# Editing a nanobody against a Roseobacteraceae cupin domain protein

The target is an (S)-ureidoglycine aminohydrolase cupin domain-containing protein from Roseobacteraceae.

Target sequence, possibly a single domain of the protein: MTAAAGQGAFCPQTDIPNPETPMSLLVPLDPSPDFAPKEATAAPERLLEGAPSFKTWELDTALAEAAKWGKIRTGIWEATAGKTISIKGETFEFCHILSGRCEISEDGGETHVFGAGDSFVMKPGFTGSRNTLETVKKIFVIAS

Starting nanobody (VHH), numbered sequentially along the chain: EVQLVESGGGLVQAGGSLRLSCVASGITEPLRFLAWYRQPPGNERDWVATIYQEETRYADSVKGRFTVSRDNAKNTLYLQMNSLEPEDTATYYCWDMLRDIWGQGTLVTVSS

Predicted starting complex, target first:
């Protein structure tokens, strides 16, 4: 890709830090982000009840893509009321609920209710459902 | 290695029927989380139907005309397509939702 901007073209773009402003390796996570989220609705194959909508703020994907273990994504997620299938495959997910209320049901297992202040993990191989009862806002960390 | 292979596509006249098969190999567990998708020529893939454990669900455009079933002894998912219409023309794909594995697809052409 030719860089249409500036005077640089065709060189590997650059890992060189700005010499006047060191890049920070500490990245705060703002639970009320100022930028526009990615918006989505439930994928049709996963939708069980309602018409939930989702907002995702990816707060630091550049560092996650440099990780030796694979991709690690962090961010804020919101979901309105509705029920969807949840299949993790080989993905690990940690969640911390900032607000709202949901039920997580594991296939062949129990249903758990989570609200503000609660945290949980969905391990690789998890299958089940999420029933959002009151609009949920959560911090997520996803490794894949 | 897990693989999905679709078959049963072909040319059929409007109003006709076809049965597609999706054979899974390299799997020792029952098929529980699978979907059919289709991609009309020049378009995005569209959801057709899902089996999730013992439940089946269908897109509105195929409900009442298409039926999903499976034979766990043969590790095979089926899509029975009846009352076919020209807009059903597409490449049909089988998808294992748990393993995120797609088959190569089988072409269905419905002529008027």
């Amino acid at each position: 890709m030719t860089a249409a901007a500036g005077q640089g073209a065709f060189c590997p773009q650059t890992d060189i830090p700005n010499p006047e402003t060191p890049m920070s390796l500490l990245v705060p996570l703002d639970p009320s982000p100022d930028f526009a989220p990615k918006e989505a609705t439930a994928a049709p194959e996963r939708l069980l009840e309602g018409a939930p909508s989702f907002k995702t703020w990816e707060l630091d994907t550049a560092l996650a893509e440099a990780a030796k273990w694979g991709k690690i994504r962090t961010g804020i997620w919101e979901a309105t009321a509705g029920k969807t299938i949840s299949i993790k495959g080989e993905t690990f997910e940690f969640c911390h609920i900032l607000s709202g209320r949901c039920e997580i049901s594991e296939d062949g297992g129990e249903t758990h209710v989570f609200g503000a202040g609660d945290s949980f993990v969905m391990k690789p191989g998890f299958t089940g459902s999420r029933n959002t009862l009151e609009t949920v806002k959560k911090i997520f960390v996803i490794a894949s | 290695e897990v693989q999905l292979v679709e078959s049963g596509g072909g040319l059929v006249q409007a109003g006709g029927s076809l049965r597609l098969s999706c054979v899974a190999s390299g799997i020792t567990e029952p098929l529980r989380f699978l979907a059919w998708y289709r991609q009309p020529p020049g378009n995005e893939r569209d959801w057709v139907a899902t089996i999730y454990q013992e439940e089946t669900r269908y897109a509105d455009s195929v409900k009442g005309r298409f039926t999903v079933s499976r034979d766990n002894a043969k590790n095979t998912l089926y899509l029975q397509m009846n009352s076919l219409e020209p807009e059903d023309t597409a490449t049909y794909y089988c998808w294992d939702m748990l393993r995120d594995i797609w088959g190569q697809g089988t072409l269905v052409t419905v002529s008027s």

All structures and effects described here are computed predictions, and none is a laboratory measurement.

## Y52Q

Each mutant is compared with the parent sequence, the best design so far, which at first is the starting nanobody. Binder Y52, in CDR2, rests against target I85, I87 and D107, and hydrogen-bonds to D107 and the backbone of G128. Note that Y52Q weakens predicted affinity, so Y52 stays.

Glutamine keeps only the contact with target I85. Binder Q53 also leaves target D107, although binder L98 now reaches target I87. Glutamine can form hydrogen bonds, but it probably lacks the reach and broad surface that let tyrosine serve polar and nonpolar partners together.

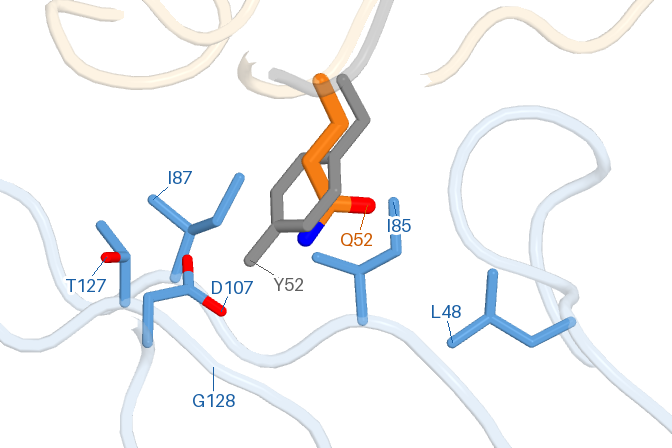
Y52Q, with the old side chain in gray, the new one in orange, and target residues including I85, I87, D107 and G128 in blue. These views use one predicted model apiece and draw its polar contacts as dashes; only those that persist from model to model count as bonds in the text.

## M97L

Binder M97, in CDR3, lies against target E45 and I87. When binding is evaluated for M97L, the edit is predicted to help, and this mutant becomes the parent sequence.

Leucine retains only the contact with target E45, and the gains appear elsewhere. Binder R32 forms a salt bridge with target D107, binder F33 meets target I85, and binder T50 hydrogen-bonds to the backbone of target E45. A shorter side chain that remains hydrophobic may let the neighboring loops settle more favorably.

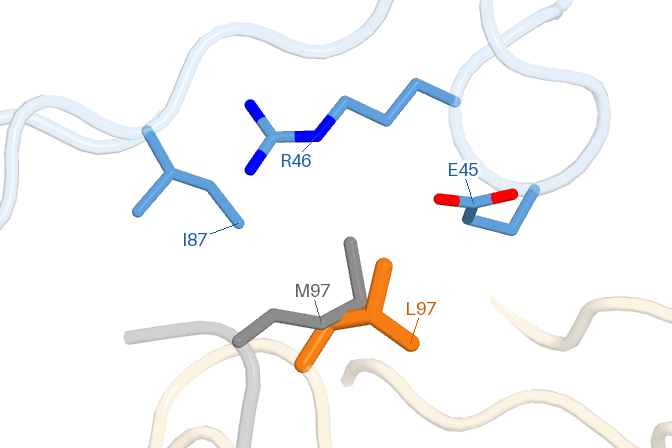
M97L beside target E45, R46 and I87.

## T50D/Q53N/R57V

These edits all fall in CDR2. Binder T50 touches target E45 and hydrogen-bonds to its backbone, while binder Q53 hydrogen-bonds to target D107. Binder R57 lies along target L47 and L48, bonding to the L47 backbone. The predicted outcome of T50D/Q53N/R57V is a loss of binding, and the parent sequence stands.

The nanobody adopts a different pose. Its D50 has no lasting partner, N53 only grazes target A43, R46 and I87, and V57 meets target A40. Adding an acid near target E45 while removing backbone hydrogen bonds plausibly undermines the original pose, but no single edit can be blamed.

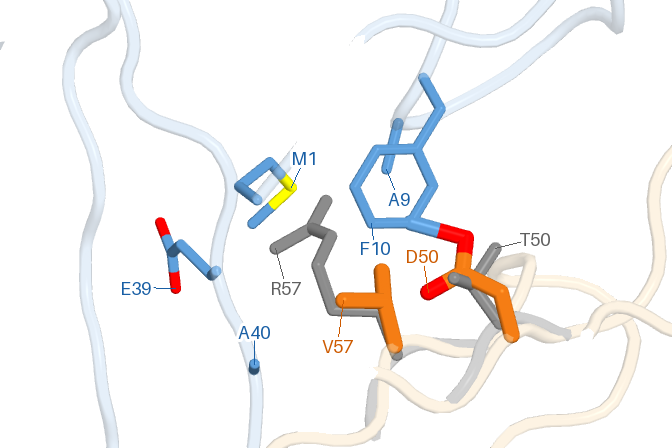
R57V and T50D, with the old binder laid onto the new pose, near target M1, A9, F10, E39 and A40.

## E55Y

Consider E55Y, at a CDR2 position where the binder's glutamate only brushes target L48. Relative to the parent sequence, predicted affinity is raised, and the edit is carried forward.

Tyrosine lies against target L48 and E49 and hydrogen-bonds to target E49 and K83. Binder F33 regains target T127 and binder R57 bonds to the backbone of target P44, while binder L98 loosens from target I87. The ring likely covers underused nonpolar surface while its hydroxyl reaches polar partners. Removing a negative charge near target E49 may also help.

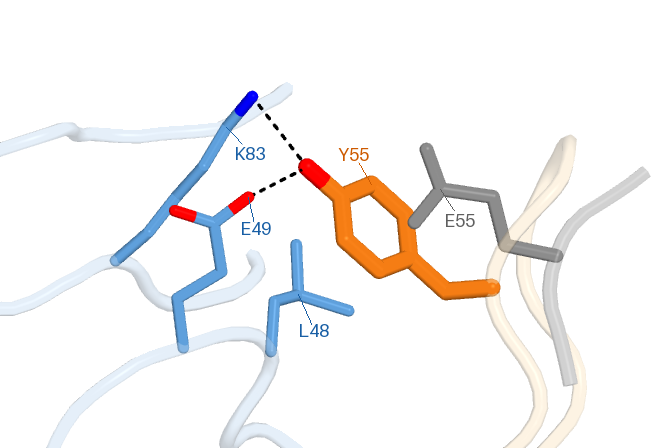
E55Y beside target L48, E49 and K83.

## Q53R

Binder Q53, in CDR2, hydrogen-bonds to target D107. Where Q53R is made, predicted affinity is essentially preserved, and the parent sequence keeps Q53.

Arginine replaces the hydrogen bond with a salt bridge to the same aspartate. Target D107 already pairs with binder R32, so a further positive charge may add little once the cost of shedding water is paid.

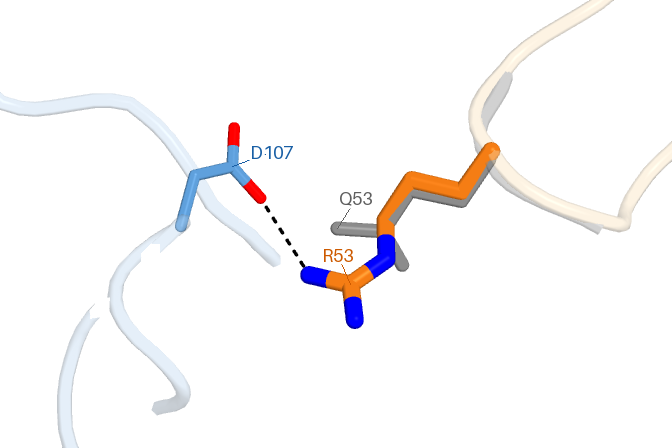
Q53R beside target D107.

## L98I

Binder L98, in CDR3, makes only glancing contact with target I87 and T127. Note that L98I leaves predicted affinity about as it is, so the parent sequence is unchanged.

Isoleucine settles against target T127, but binder R32 and F33 lose their contacts with that threonine, and F33 picks up target E45 and R46. The edit appears to redistribute contacts without a net benefit.

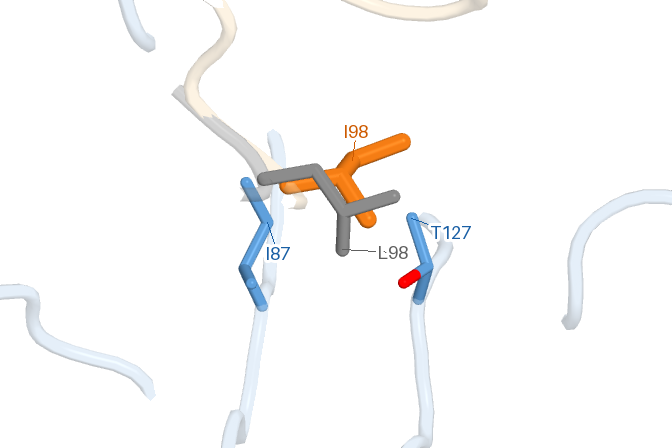
L98I beside target I87 and T127.

## F33G/Y52H/R57L

Binder F33, in CDR1, covers target I85, I87 and T127. Binder Y52 touches target L48, I85 and D107, with hydrogen bonds to D107 and the G128 backbone. Binder R57 lies on target L47 and L48 and bonds to the P44 and L47 backbones. When binding is evaluated for F33G/Y52H/R57L, the edits are predicted to hurt it badly, and they are dropped.

Glycine makes no stable contact, histidine keeps only target I85 and the bond to D107, and leucine touches only target L48. Binder Y37, T50 and L97 also lose their packing against target E45, while CDR3 gains contacts with target I87 and T127. Lost nonpolar surface and lost backbone hydrogen bonds probably both matter, though their shares cannot be separated.

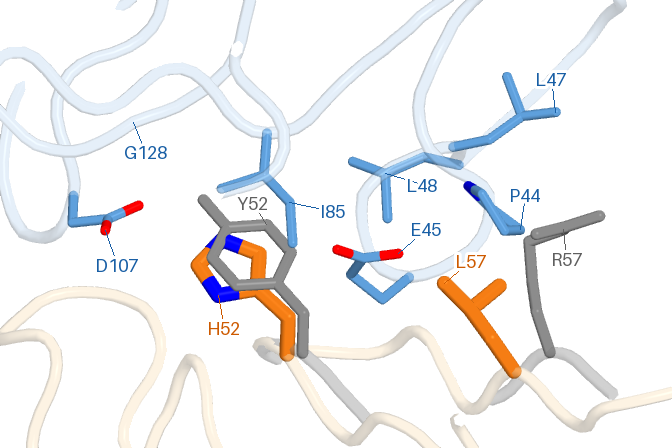
Y52H and R57L among target residues including P44, L47, L48, I85, D107 and G128.

## R32K/Q53R/Y55E

Binder R32, in CDR1, forms a salt bridge with target D107 and a hydrogen bond to target T127. Binder Q53 also bonds to target D107, and binder Y55 engages target L48, E49 and K83. The outcome of R32K/Q53R/Y55E is a predicted loss of binding, so the parent sequence stays.

Binder K32 finds no steady partner, R53 pairs with target D107, and E55 scarcely reaches target L48. New contacts from binder L98 to target I87 and T127 do not make up the difference. Y55E reverses an earlier gain and Q53R alone is neutral, so losing the tyrosine is a likely cause, although the shorter lysine may contribute.

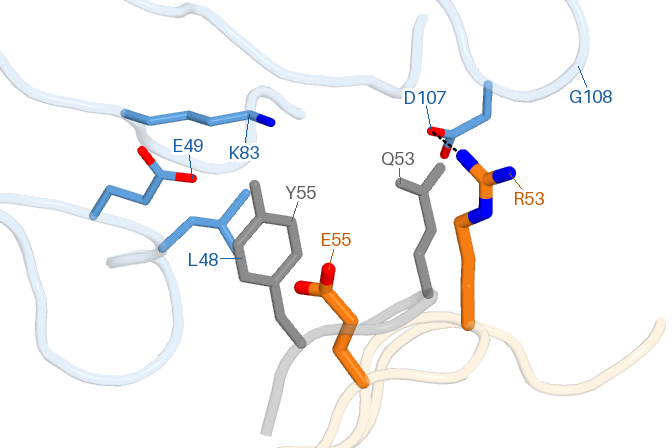
Y55E and Q53R near target L48, E49, K83 and D107.

## F33I/Q53R/L98I

Binder F33 sits on target I85, I87 and T127, binder Q53 bonds to target D107, and binder L98 skims target I87 and T127. Consider F33I/Q53R/L98I. Relative to the parent sequence, modelled affinity is raised, and all three edits are carried forward.

Binder I33 keeps target I85 and I87, binder I98 takes over target T127, and binder R53 forms a salt bridge with target D107. Binder L97 also gains target I87, while binder R57 loses its bond to target P44.

Q53R and L98I are each neutral on this same parent sequence, but F33I is never tested alone, so the gain could belong to it or to the combination. One reading is that a smaller hydrophobic residue at binder position 33 leaves CDR3 room to share the patch.

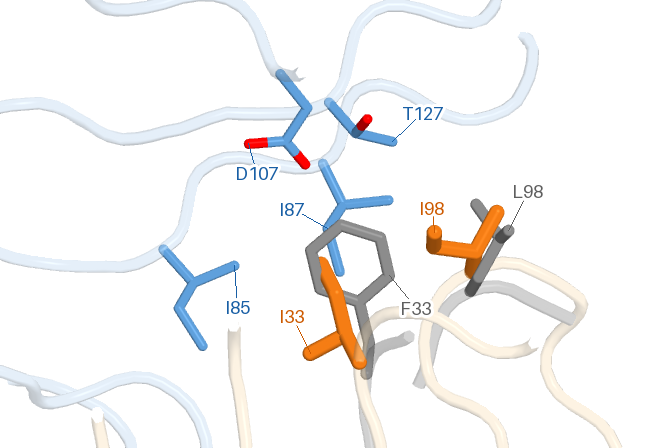
F33I and L98I near target I85, I87, D107 and T127.

## T28G

Binder T28, in CDR1, has no persistent contact with the target. Where T28G is made, computed affinity holds roughly steady, and the edit is not adopted.

Glycine makes no stable contact either, which suggests that this side chain contributes little to the interface.

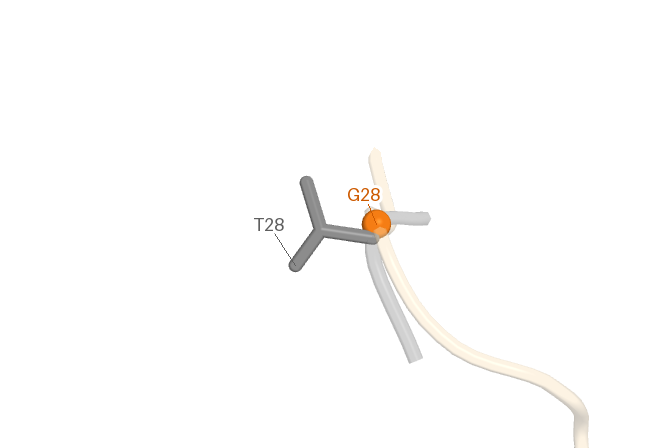
T28G, with no target residue close enough to be drawn.

## I33G/T50I/Y52D

Binder I33 rests on target I85 and I87, and binder T50 touches target E45 and bonds to its backbone. Binder Y52 spans target L48, I85, D107 and G128. Note that I33G/T50I/Y52D greatly weakens predicted affinity, leaving the parent sequence in place.

Glycine gives up the hydrophobic patch. Binder I50 still touches target E45 but has no hydroxyl for the hydrogen bond. Binder D52 stays against target L48 and I85, losing its bonds to D107 and G128, and binder R57 loses its bond to target L47. An acid beside nonpolar residues and near target D107 is probably costly, but any of these edits could contribute.

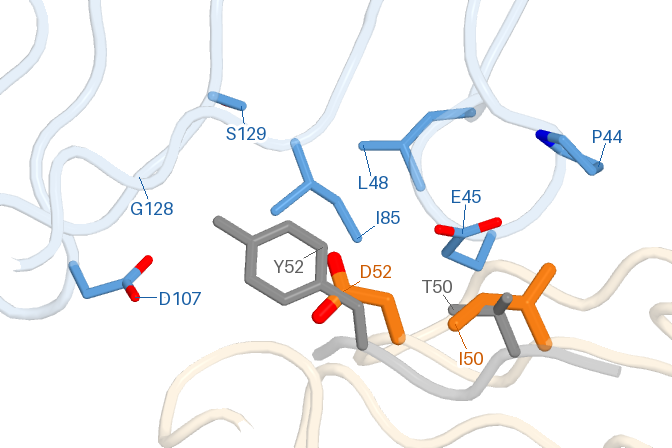
Y52D and T50I among target residues including E45, L48, I85, D107 and G128.

## L97R

Binder L97, in CDR3, nestles against target E45 and I87. Evaluating L97R shows that it severely hurts predicted binding, so leucine stays.

A salt bridge to target E45 might seem likely, but none appears. Arginine keeps contact with target I87 and brings its charge close to target R46. Binder R32 loses its salt bridge to target D107, and binder Y37 its packing against target E45. Repulsion and extra length probably disturb a site that suits a compact, uncharged residue.

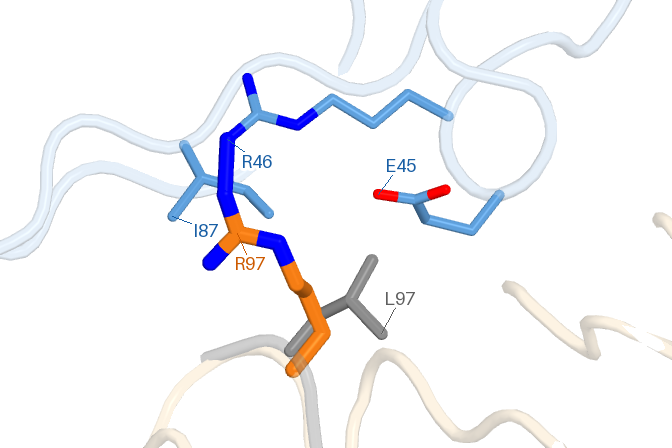
L97R beside target E45, R46 and I87.

## R32Q/A35K/W95N

In the binder's CDR1, R32 engages target D107 and T127, and A35 lightly touches target E45. Binder W95, in CDR3, presses against that same glutamate. The predicted outcome of R32Q/A35K/W95N is a large loss of binding, and the edits are discarded.

Binder Q32 only grazes target D107, N95 has no stable contact, and K35 touches target E45 without a salt bridge. Binder Y37 loses its hydrogen bond and packing with target E45, and binder T50 loses packing there too, although binder Y55 gains some against target K83. The likely costs are the disrupted surroundings of target E45 and the missing salt bridge, in unknown proportions.

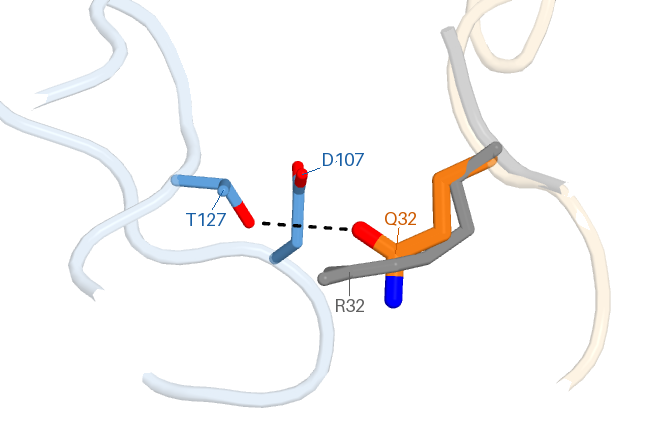
R32Q beside target D107 and T127.

## E29D

Consider E29D, at a CDR1 position where the binder has no steady contact with the target. Relative to the parent sequence, predicted affinity is neither clearly raised nor lowered, and E29 stays.

Aspartate also finds no partner. Keeping the charge while shortening a side chain outside the interface presumably changes little.

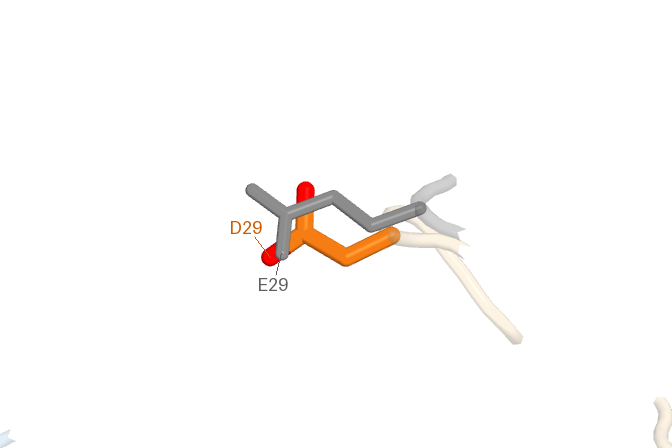
E29D, with no target residue near enough to be shown.

## E54T

Binder E54 lies between contacting residues of CDR2 but has no lasting target contact itself. Where E54T is made, expected affinity is more or less preserved, and the parent sequence is retained.

Threonine likewise stays unengaged, so the charge here seems to matter little.

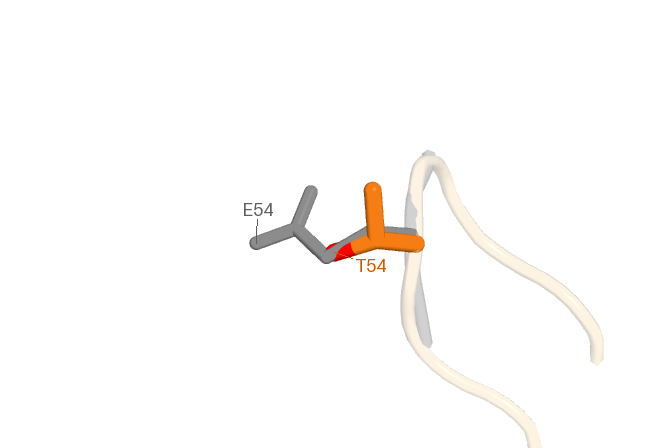
E54T, with no target residue within drawing range.

## The final design

The best design overall is the F33I/Q53R/L98I mutant, which also inherits M97L and E55Y. Its predicted binding is far better than that of the starting nanobody, and its interface is modelled with confidence.

Final sequence: EVQLVESGGGLVQAGGSLRLSCVASGITEPLRILAWYRQPPGNERDWVATIYREYTRYADSVKGRFTVSRDNAKNTLYLQMNSLEPEDTATYYCWDLIRDIWGQGTLVTVSS

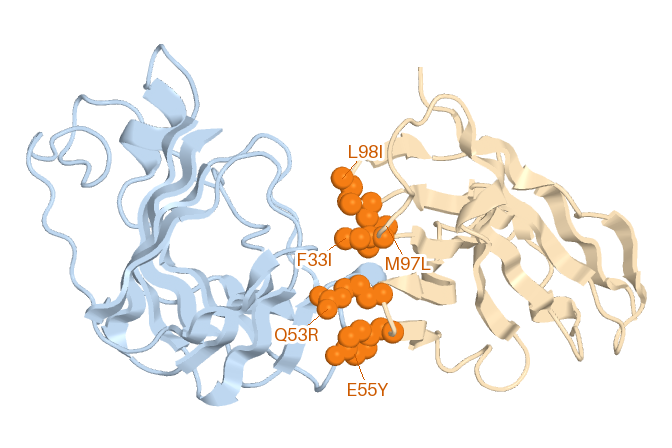
The whole final complex, with the target in pale blue, the binder in pale orange, and side chains that differ from the start as orange spheres.

## What this target wants from a binder

The predictions favor a snug, uncharged surround for E45 in the target's helix. The binder supplies it through framework Y37 and W47, together with T50, W95 and L97, with the hydroxyls of Y37 and T50 suited to hydrogen bonding. At binder position 97, compact, hydrophobic leucine is preferred to methionine and strongly preferred to arginine.

They also favor tyrosines at binder positions 52 and 55, each supported by a single edit. Y52 links target L48 and I85 with D107 and G128, while Y55 covers target L48 and bonds to E49 and K83.

Evidence from combined edits is less direct. It favors branched hydrophobic residues at binder positions 33 and 98 over target I85, I87 and T127, arginine at binder position 32 facing target D107, and arginine at binder position 57 reaching the target's L47 backbone. Binder position 53 accepts glutamine or arginine, and positions 28, 29 and 54 are indifferent to the edits tried.

The predictions disfavor a positive charge near target R46 and the loss of the binder's Y52 ring. Mutants with glycine at binder position 33, acids at 50, 52 or 55, or lysine at 35 alongside the loss of R32 and W95 also fare worse.